The target was the FAD-binding FR-type domain of rat NADPH–cytochrome P450 reductase.

Target sequence: KNPFLAAVTANRKLNQGTERHLMHLELDISDSKIRYESGDHVAVYPANDSALVNQIGEILGADLDVIMSLNNLDEESNKKHPFPCPTTYRTALTYYLDITNPPRTNVLYELAQYASEPSEQEHLHKMASSSGEGKELYLSWVVEARRHILAILQDYPSLRPPIDHLCELLPRLQARYYSIASSSKVHPNSVHICAVAVEYEAKSGRVNKGVATSWLRAKEPAGENGGRALVPMFVRKSQFRLP

Starting minibinder: VKITGNEFIAGLFLLAEEGYVTEEQAVPLIEAFYDRFGVDDDDFDEYDLDNDPEFESIFEKHGLLPLYELLRRFFRR

Predicted complex (target, then binder):
């Protein structure tokens, strides 16, 4: 519920090559009541890339710094993970909404009404249909091509939904889980996690980045630059492995 | 036993705390793992540590086959 804000005390690249960025982070839990065992997981609450958020606002011509209207948020999303209100569209897109996973077909169906070009509207409706051809198109064009919401708005120039309806349709940004790479016997006041930065070129030629790993990569250790990077987190006990 | 890639990495670092491997030895194994299997942001994909010969081959290629056996024991609990 109320995650602990852990200071990053180390963030170092593990490998020497440039092909991948493997990183080791140390999170200070000394000011918390958190206790952990080897095999437990850390849940972190990442932020979406501000450039991606800004581009969504720009392409839609929306002022993201106004208070959003929340009358008709997806009931399932509200019940499972309501976010603080009132809030701005910027805050919701940055911290509360999933803007990087390819949208599901119900989102495309609802958005199609906002495509003023008939061929674009028809294409969106087809992908959202129950037909075999429609499902194949959705799989290839959206899922396999890794088109997130901004990519879809870019590739359908006439598709311009109101920002409030878009935010009602988007799913909630979920926490990301990392296996703890330290033992509490050796590090009682620190939790270590390792991650590989996710970055790849999609079939469309776009470069996509993983939300949590790119966010973690940017976390600078406290005291090195006079700043203090924080990671909102909690520990989840593990019986087997992550669900 | 099936594990995620993130569990694989964490296991190697826990074994390093116990002195069974150095970080200099572990990092190439991690790179080889991701070269073979790829990576995702949530790291939910599972790999069968016991029954994937490519997994064992990664350790063998690096001269670390005894470490592979230790890792299998670590996760069997």
């Amino acid at each position: 519920k109320n995650p602990f804000l852990a200071a990053v005390t180390a963030n170092r690249k593990l490998n020497q090559g440039t092909e991948r960025h493997l990183m080791h982070l140390e999170l200070d839990i000394s000011d918390s009541k958190i206790r952990y065992e080897s095999g437990d997981h850390v849940a972190v609450y990442p932020a979406n890339d501000s450039a991606l958020v800004n581009q969504i606002g720009e392409i839609l011509g929306a002022d993201l710094d106004v208070i959003m209207s929340l009358n008709n948020l997806d009931e399932e999303s509200n019940k499972k993970h309501p976010f603080p209100c009132p809030t701005t569209y910027r805050t919701a897109l940055t911290y509360y909404l999933d803007i990087t996973n390819p949208p599901r077909t119900n989102v495309l169906y609802e958005l199609a009404q906002y495509a003023s070009e008939p061929s674009e509207q028809e294409h969106l409706h087809k992908m959202a249909s129950s037909s075999g051809e429609g499902k194949e198109l959705y799989l290839s064009w959206v899922v396999e091509a890794r088109r997130h919401i901004l990519a879809i708005l870019q590739d359908y120039p006439s598709l311009r939904p109101p920002i409030d309806h878009l935010c009602e349709l988007l799913p909630r940004l979920q926490a990301r889980y990392y296996s703890i790479a330290s033992s509490s016997k050796v590090h009682p006041n620190s939790v270590h996690i390792c991650a590989v930065a996710v970055e790849y070129e999609a079939k469309s030629g776009r470069v996509n980045k993983g939300v949590a790993t790119s966010w973690l990569r940017a976390k600078e250790p406290a005291g090195e630059n006079g700043g203090r990077a924080l990671v909102p987190m909690f520990v989840r006990k593990s019986q087997f492995r992550l669900p | 036993v099936k594990i995620t890639g993130n569990e694989f990495i964490a296991g190697l670092f826990l074994l390093a705390e116990e002195g069974y491997v150095t970080e200099e030895q572990a990092v190439p194994l991690i790179e080889a793992f991701y070269d073979r299997f790829g990576v995702d942001d949530d790291d939910f994909d599972e790999y069968d540590l016991d029954n994937d010969p490519e997994f064992e081959s990664i350790f063998e290629k690096h001269g670390l086959l005894p470490l592979y056996e230790l890792l299998r024991r670590f996760f069997r609990r």

All structures and binding outcomes here were computed, not measured.

## Design 1: Glu17His/Phe74Tyr

In the binder's first helix, Glu17 hydrogen-bonded to target Ser183 and His187, while binder Phe74 had no steady partner. Glu17His/Phe74Tyr was predicted to weaken binding greatly. His17 kept only a contact with target Val186, and binder Asn6 lost its original hydrogen bonds to the target backbone. Those losses may explain the drop, though neither mutation was tested alone.

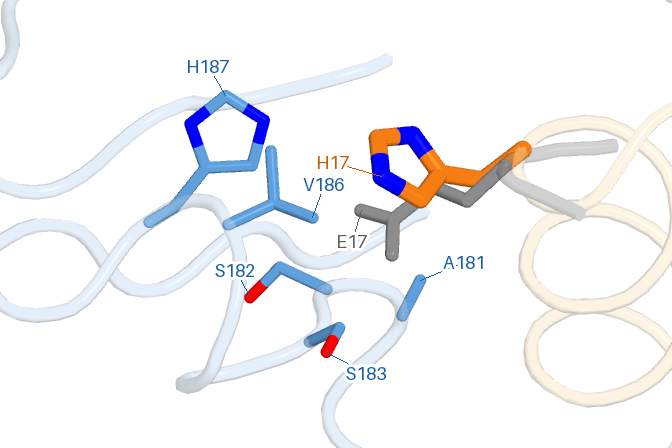
Glu17His near target Ser183, Val186 and His187, with the old side chain gray, the new one orange and target residues blue. Dashes in these pictures mark polar contacts in a single prediction; the text goes by what most predictions agree on, which may be fewer bonds.

## Design 2: Asn6Trp/Leu14Glu/Asp35Thr

Binder Asn6 hydrogen-bonded to the backbone of target Ser179 and Cys194, Leu14 lay against target Ser38 and Ala181 through Ser183, and Asp35 paired with target Arg20. Replacing all three scored far below the parent sequence. No reliable pose emerged, so crowding by tryptophan, a buried charge and a lost salt bridge are only possible causes.

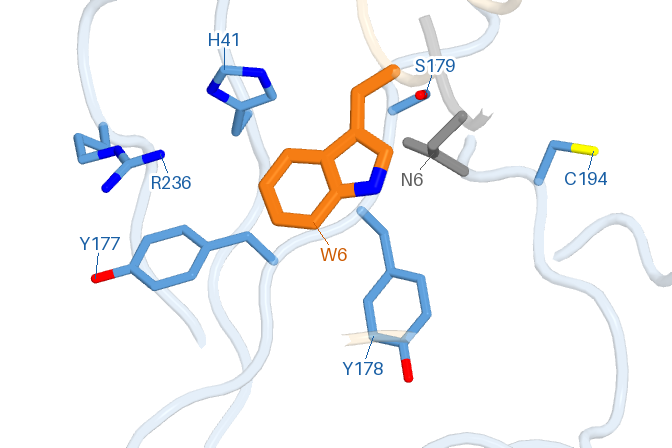
Asn6Trp near target Tyr178, Ser179 and Cys194.

## Design 3: Phe13Met/Tyr34Leu

Binder Phe13 touched target Leu14, His24 and Cys194, and Tyr34, in the second helix, touched target Arg20, Leu22 and Val196. Predicted affinity was higher with Phe13Met/Tyr34Leu, which became the parent sequence. Met13 retained target Leu14 and Cys194, Leu34 retained target Arg20 and Val196, and binder Glu31 gained a salt bridge to that arginine. Aliphatic side chains may fit this surface more easily than rings.

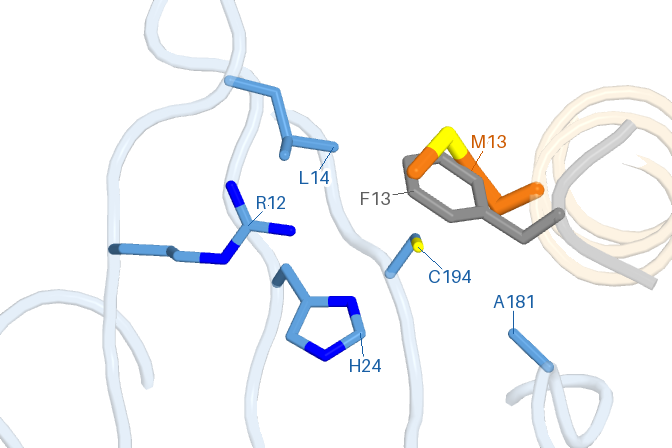
Phe13Met near target Leu14, His24 and Cys194.

## Design 4: Leu14Tyr/Glu18Gln/Gln25Glu

Binder Leu14 covered the target's Ala181 loop, Glu18 hydrogen-bonded to target Ser183, and Gln25 made no lasting contact. The mutations were predicted to be harmless but brought no gain and were dropped. Tyr14 covered much the same patch, Gln18 lost the hydrogen bond, and binder Glu17 gained one to target His192, perhaps an even trade.

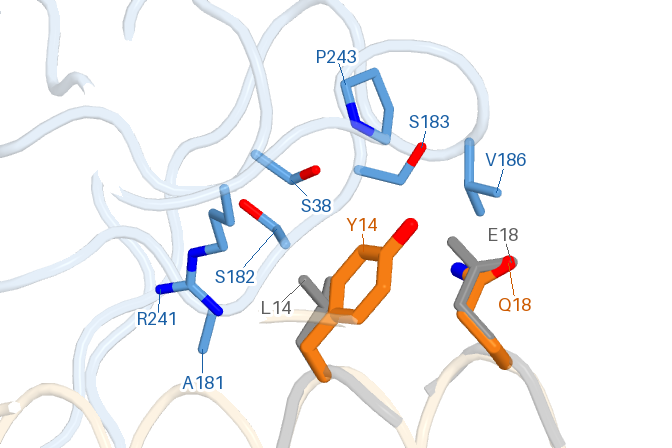
Leu14Tyr/Glu18Gln near target Ser38, Ala181 and Ser183.

## Design 5: Ile9Met/Phe75Leu

Binder Ile9 only grazed target Leu22, Cys194 and Val196, while Phe75 rested on target Phe240. Ile9Met/Phe75Leu scored about level with the parent sequence, which stayed. Both replacements reproduced the old contacts, suggesting that these positions tolerate some variety in hydrophobic shape.

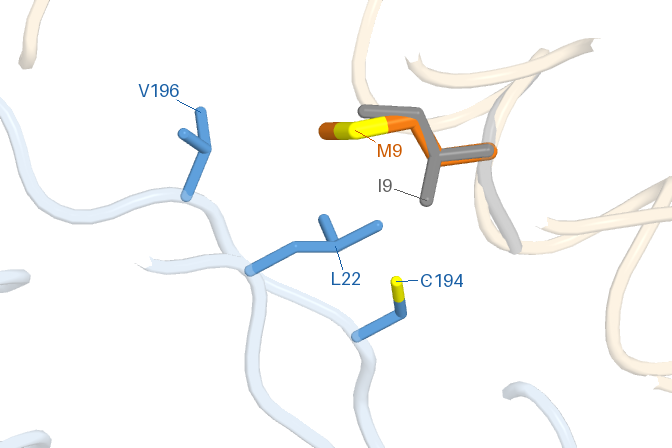
Ile9Met near target Leu22, Cys194 and Val196.

## Design 6: Glu7Gln/Glu17His/Phe44Arg

Binder Glu7 hydrogen-bonded to target His41, Glu17 now only skimmed the target, and Phe44 had no regular partner. With all three mutated, predicted affinity was essentially unchanged, and the parent sequence stood. Gln7 lost its bond, but His17 made one to the backbone of target Ala181. Glu17 probably had less to lose here than in the starting binder.

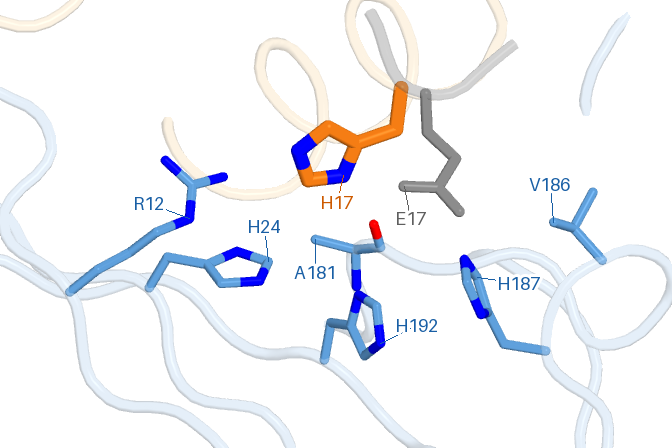
Glu17His near target Ala181, His187 and His192.

## Design 7: Leu14Tyr/Leu34Phe/Phe74Tyr

Binder Leu14 sat on the target's Ala181 loop, Leu34 on target Arg20 and Val196, and Phe74 along target Phe240 through Leu242. The three mutations together were predicted to be harmful. Both tyrosines added hydrogen bonds to the target's C-terminal backbone, but binder Glu7 and Glu18 lost theirs to target His41 and Ser183. Restoring a ring at position 34 may also have cost something.

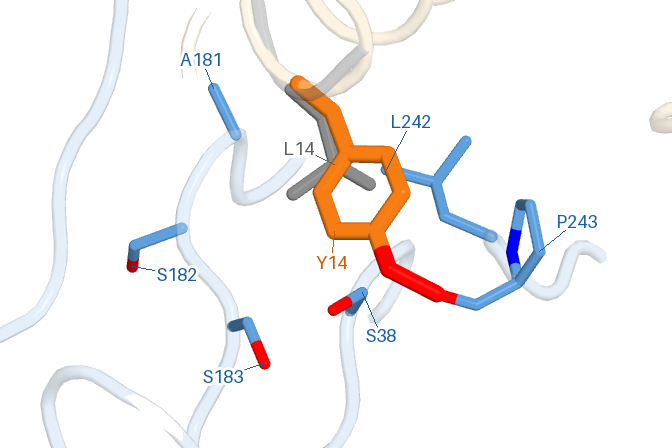
Leu14Tyr near target Ser38, Ala181 and Pro243.

## Design 8: Leu14Tyr/Glu17His

Binder Leu14 reached from the target's Ala181 loop to its Leu242, and Glu17 brushed target Val186, His187 and His192. Leu14Tyr/Glu17His scored below the parent sequence. Tyr14 bonded to the backbone of target Pro243, but His17 made only glancing contacts and binder Ala10 came off target Ala181. Two rings one helical turn apart may have shifted the helix.

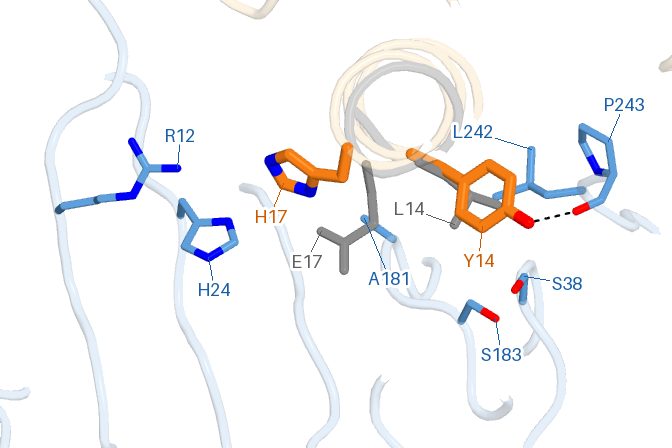
Leu14Tyr/Glu17His near target His24, Ala181 and Pro243.

## Design 9: Ile9Met/Leu14Tyr/Arg36Lys

Binder Ile9 scarcely reached target Val196, Leu14 lay on target Ser38 and Ala181, and Arg36 had no stable contact. This combination was predicted to strengthen binding and was carried forward. Met9 settled against target Val196, Tyr14 bonded to the backbone of target Pro243, and binder Glu17 hydrogen-bonded to target His192. Neither Met9 nor Tyr14 had brought a gain in earlier combinations, so they may work together, although Lys36 could have contributed.

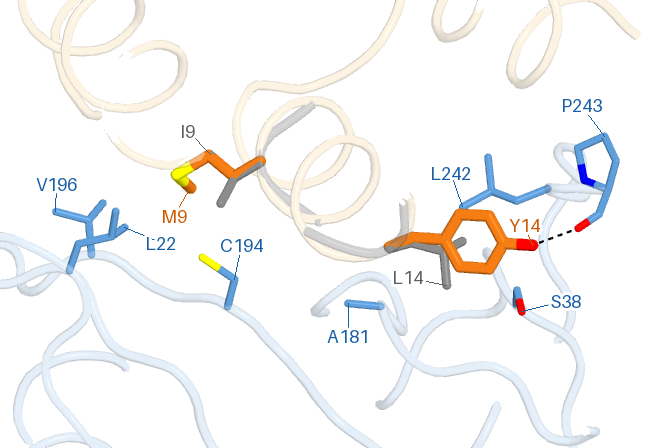
Ile9Met/Leu14Tyr near target Ala181, Val196 and Pro243.

## Design 10: Glu17His/Phe74Tyr

Binder Glu17 now engaged target His192, and Phe74 touched target Pro243. On this background, Glu17His/Phe74Tyr was predicted to be harmless, and it was not kept. His17 lost the hydrogen bond, while Tyr74 made new ones to the backbone of target Gly39 and Arg241, possibly compensating.

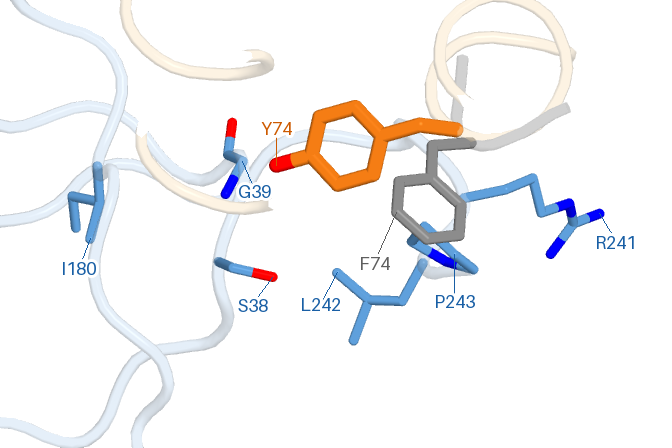
Phe74Tyr near target Gly39, Arg241 and Pro243.

## Design 11: Val1Tyr/Met13Phe/Phe74Ile

Binder Val1 contacted target Phe240, Met13 contacted target Leu14 and Cys194, and Phe74 contacted target Pro243. Predicted affinity was much lower after these mutations. Phe13 met target His24 and Ala181 instead of methionine's partners, Tyr1 hardly reached the target, and Ile74 stayed at its C terminus. A preference for methionine at position 13 would agree with Design 3, but was not isolated.

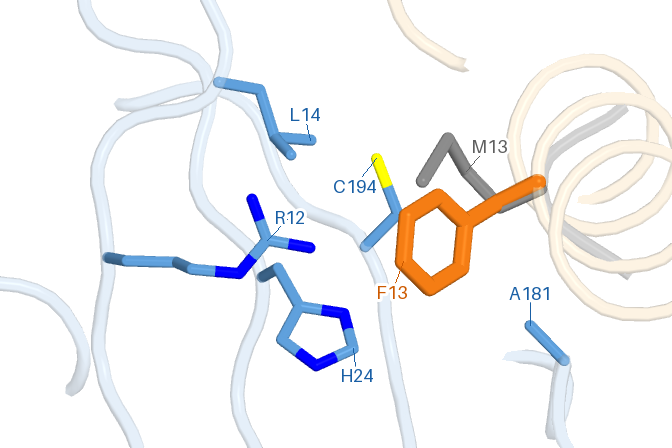
Met13Phe near target Leu14, His24, Ala181 and Cys194.

## Design 12: Glu7Gln/Tyr20His/Phe74Tyr

Binder Glu7 bonded to target His41, Tyr20 had no consistent contact, and Phe74 leaned on target Pro243. The triple mutant scored above the parent sequence and replaced it. Gln7 touched the target only lightly and His20 found no partner, but Tyr74 hydrogen-bonded to target Ser38 and the backbone of target Gly39. Its added hydroxyl is a plausible contributor, since no earlier Tyr74 design had made both bonds, though the other mutations may share the credit.

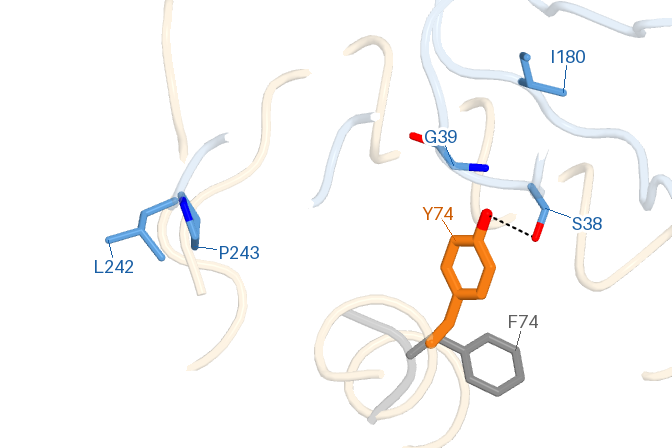
Phe74Tyr near target Ser38 and Gly39.

## Design 13: Leu34Gln/Tyr74Trp

Binder Leu34 pressed against target Arg20 and Val196, and Tyr74 bonded to target Ser38 and Gly39. Leu34Gln/Tyr74Trp was predicted to weaken binding. Gln34 and binder Val39 both lost target Val196, and Trp74 traded two hydrogen bonds for contact with target Pro243. A polar amide probably suits that valine poorly, and tryptophan lacks tyrosine's hydroxyl.

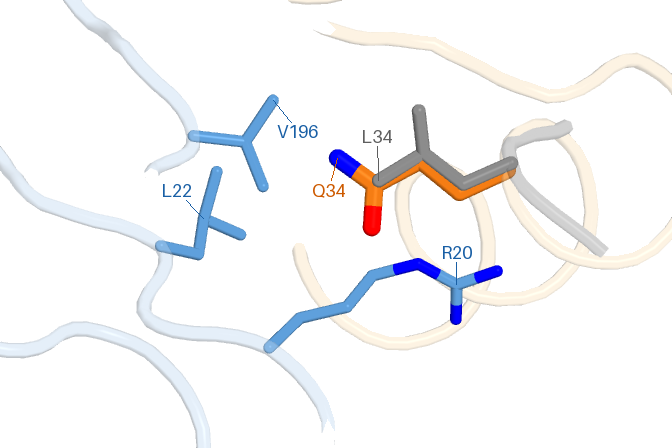
Leu34Gln near target Arg20, Leu22 and Val196.

## Design 14: Gln7Arg/Glu31Gln/Arg77Ser

Binder Gln7 grazed target His41 and Ser179, Glu31 bonded to target Asn15 and Arg20, and Arg77 hydrogen-bonded to target Ser38. The mutant scored below the parent sequence. Arg7 gained a bond to the backbone of target Gly39, but Gln31 and Ser77 gave up the old polar interactions, including the salt bridge, which likely outweighed it.

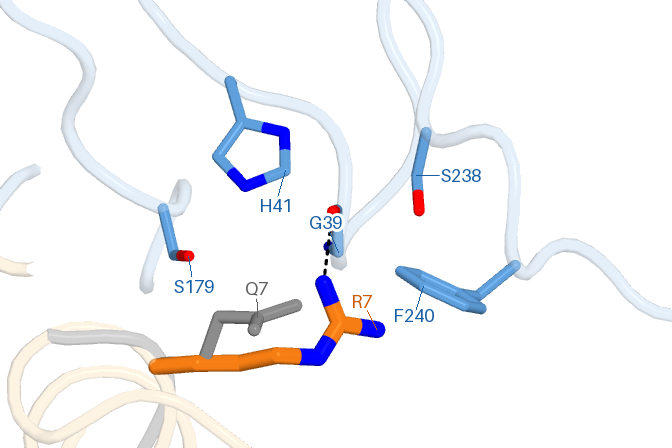
Gln7Arg near target Gly39, His41 and Ser179.

## The final sequence and what the target favors

Design 12 was the best overall, with predicted affinity far above the start. It carried Glu7Gln/Ile9Met/Phe13Met/Leu14Tyr/Tyr20His/Tyr34Leu/Arg36Lys/Phe74Tyr.

Final sequence: VKITGNQFMAGLMYLAEEGHVTEEQAVPLIEAFLDKFGVDDDDFDEYDLDNDPEFESIFEKHGLLPLYELLRRYFRR

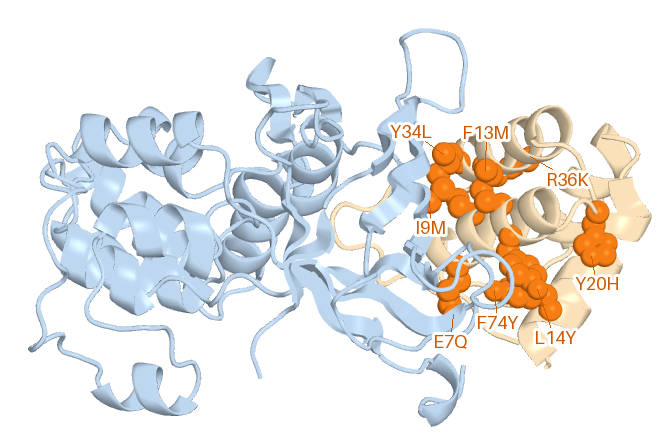
The final complex, with the target pale blue, the binder pale orange and mutated side chains as orange spheres.

Mutations always came in groups, so preferences at single positions are inferences. The predictions favored an aliphatic center, with binder Met9, Met13, Val27, Ile30, Leu34 and Val39 covering target Leu14, Leu22, Cys194 and Val196. Beside it, the binder's small Ala10 and aromatic Tyr14 lay on target Ala181.

Around that center, they favored acids at binder positions 23, 31 and 35, facing target Arg12 and Arg20. They also favored hydrogen bonds from binder Asn6 to the target backbone, from Glu17 to target His192, and from Tyr74 and Arg77 to target Ser38.

The predictions argued against combinations that put rings at binder positions 13 or 34, made position 34 polar, or removed the polar contacts of positions 6, 31, 35, 74 and 77. Histidine at binder position 17 never featured in an improvement, and extra bonds to the target's C terminus did not reliably raise predicted affinity.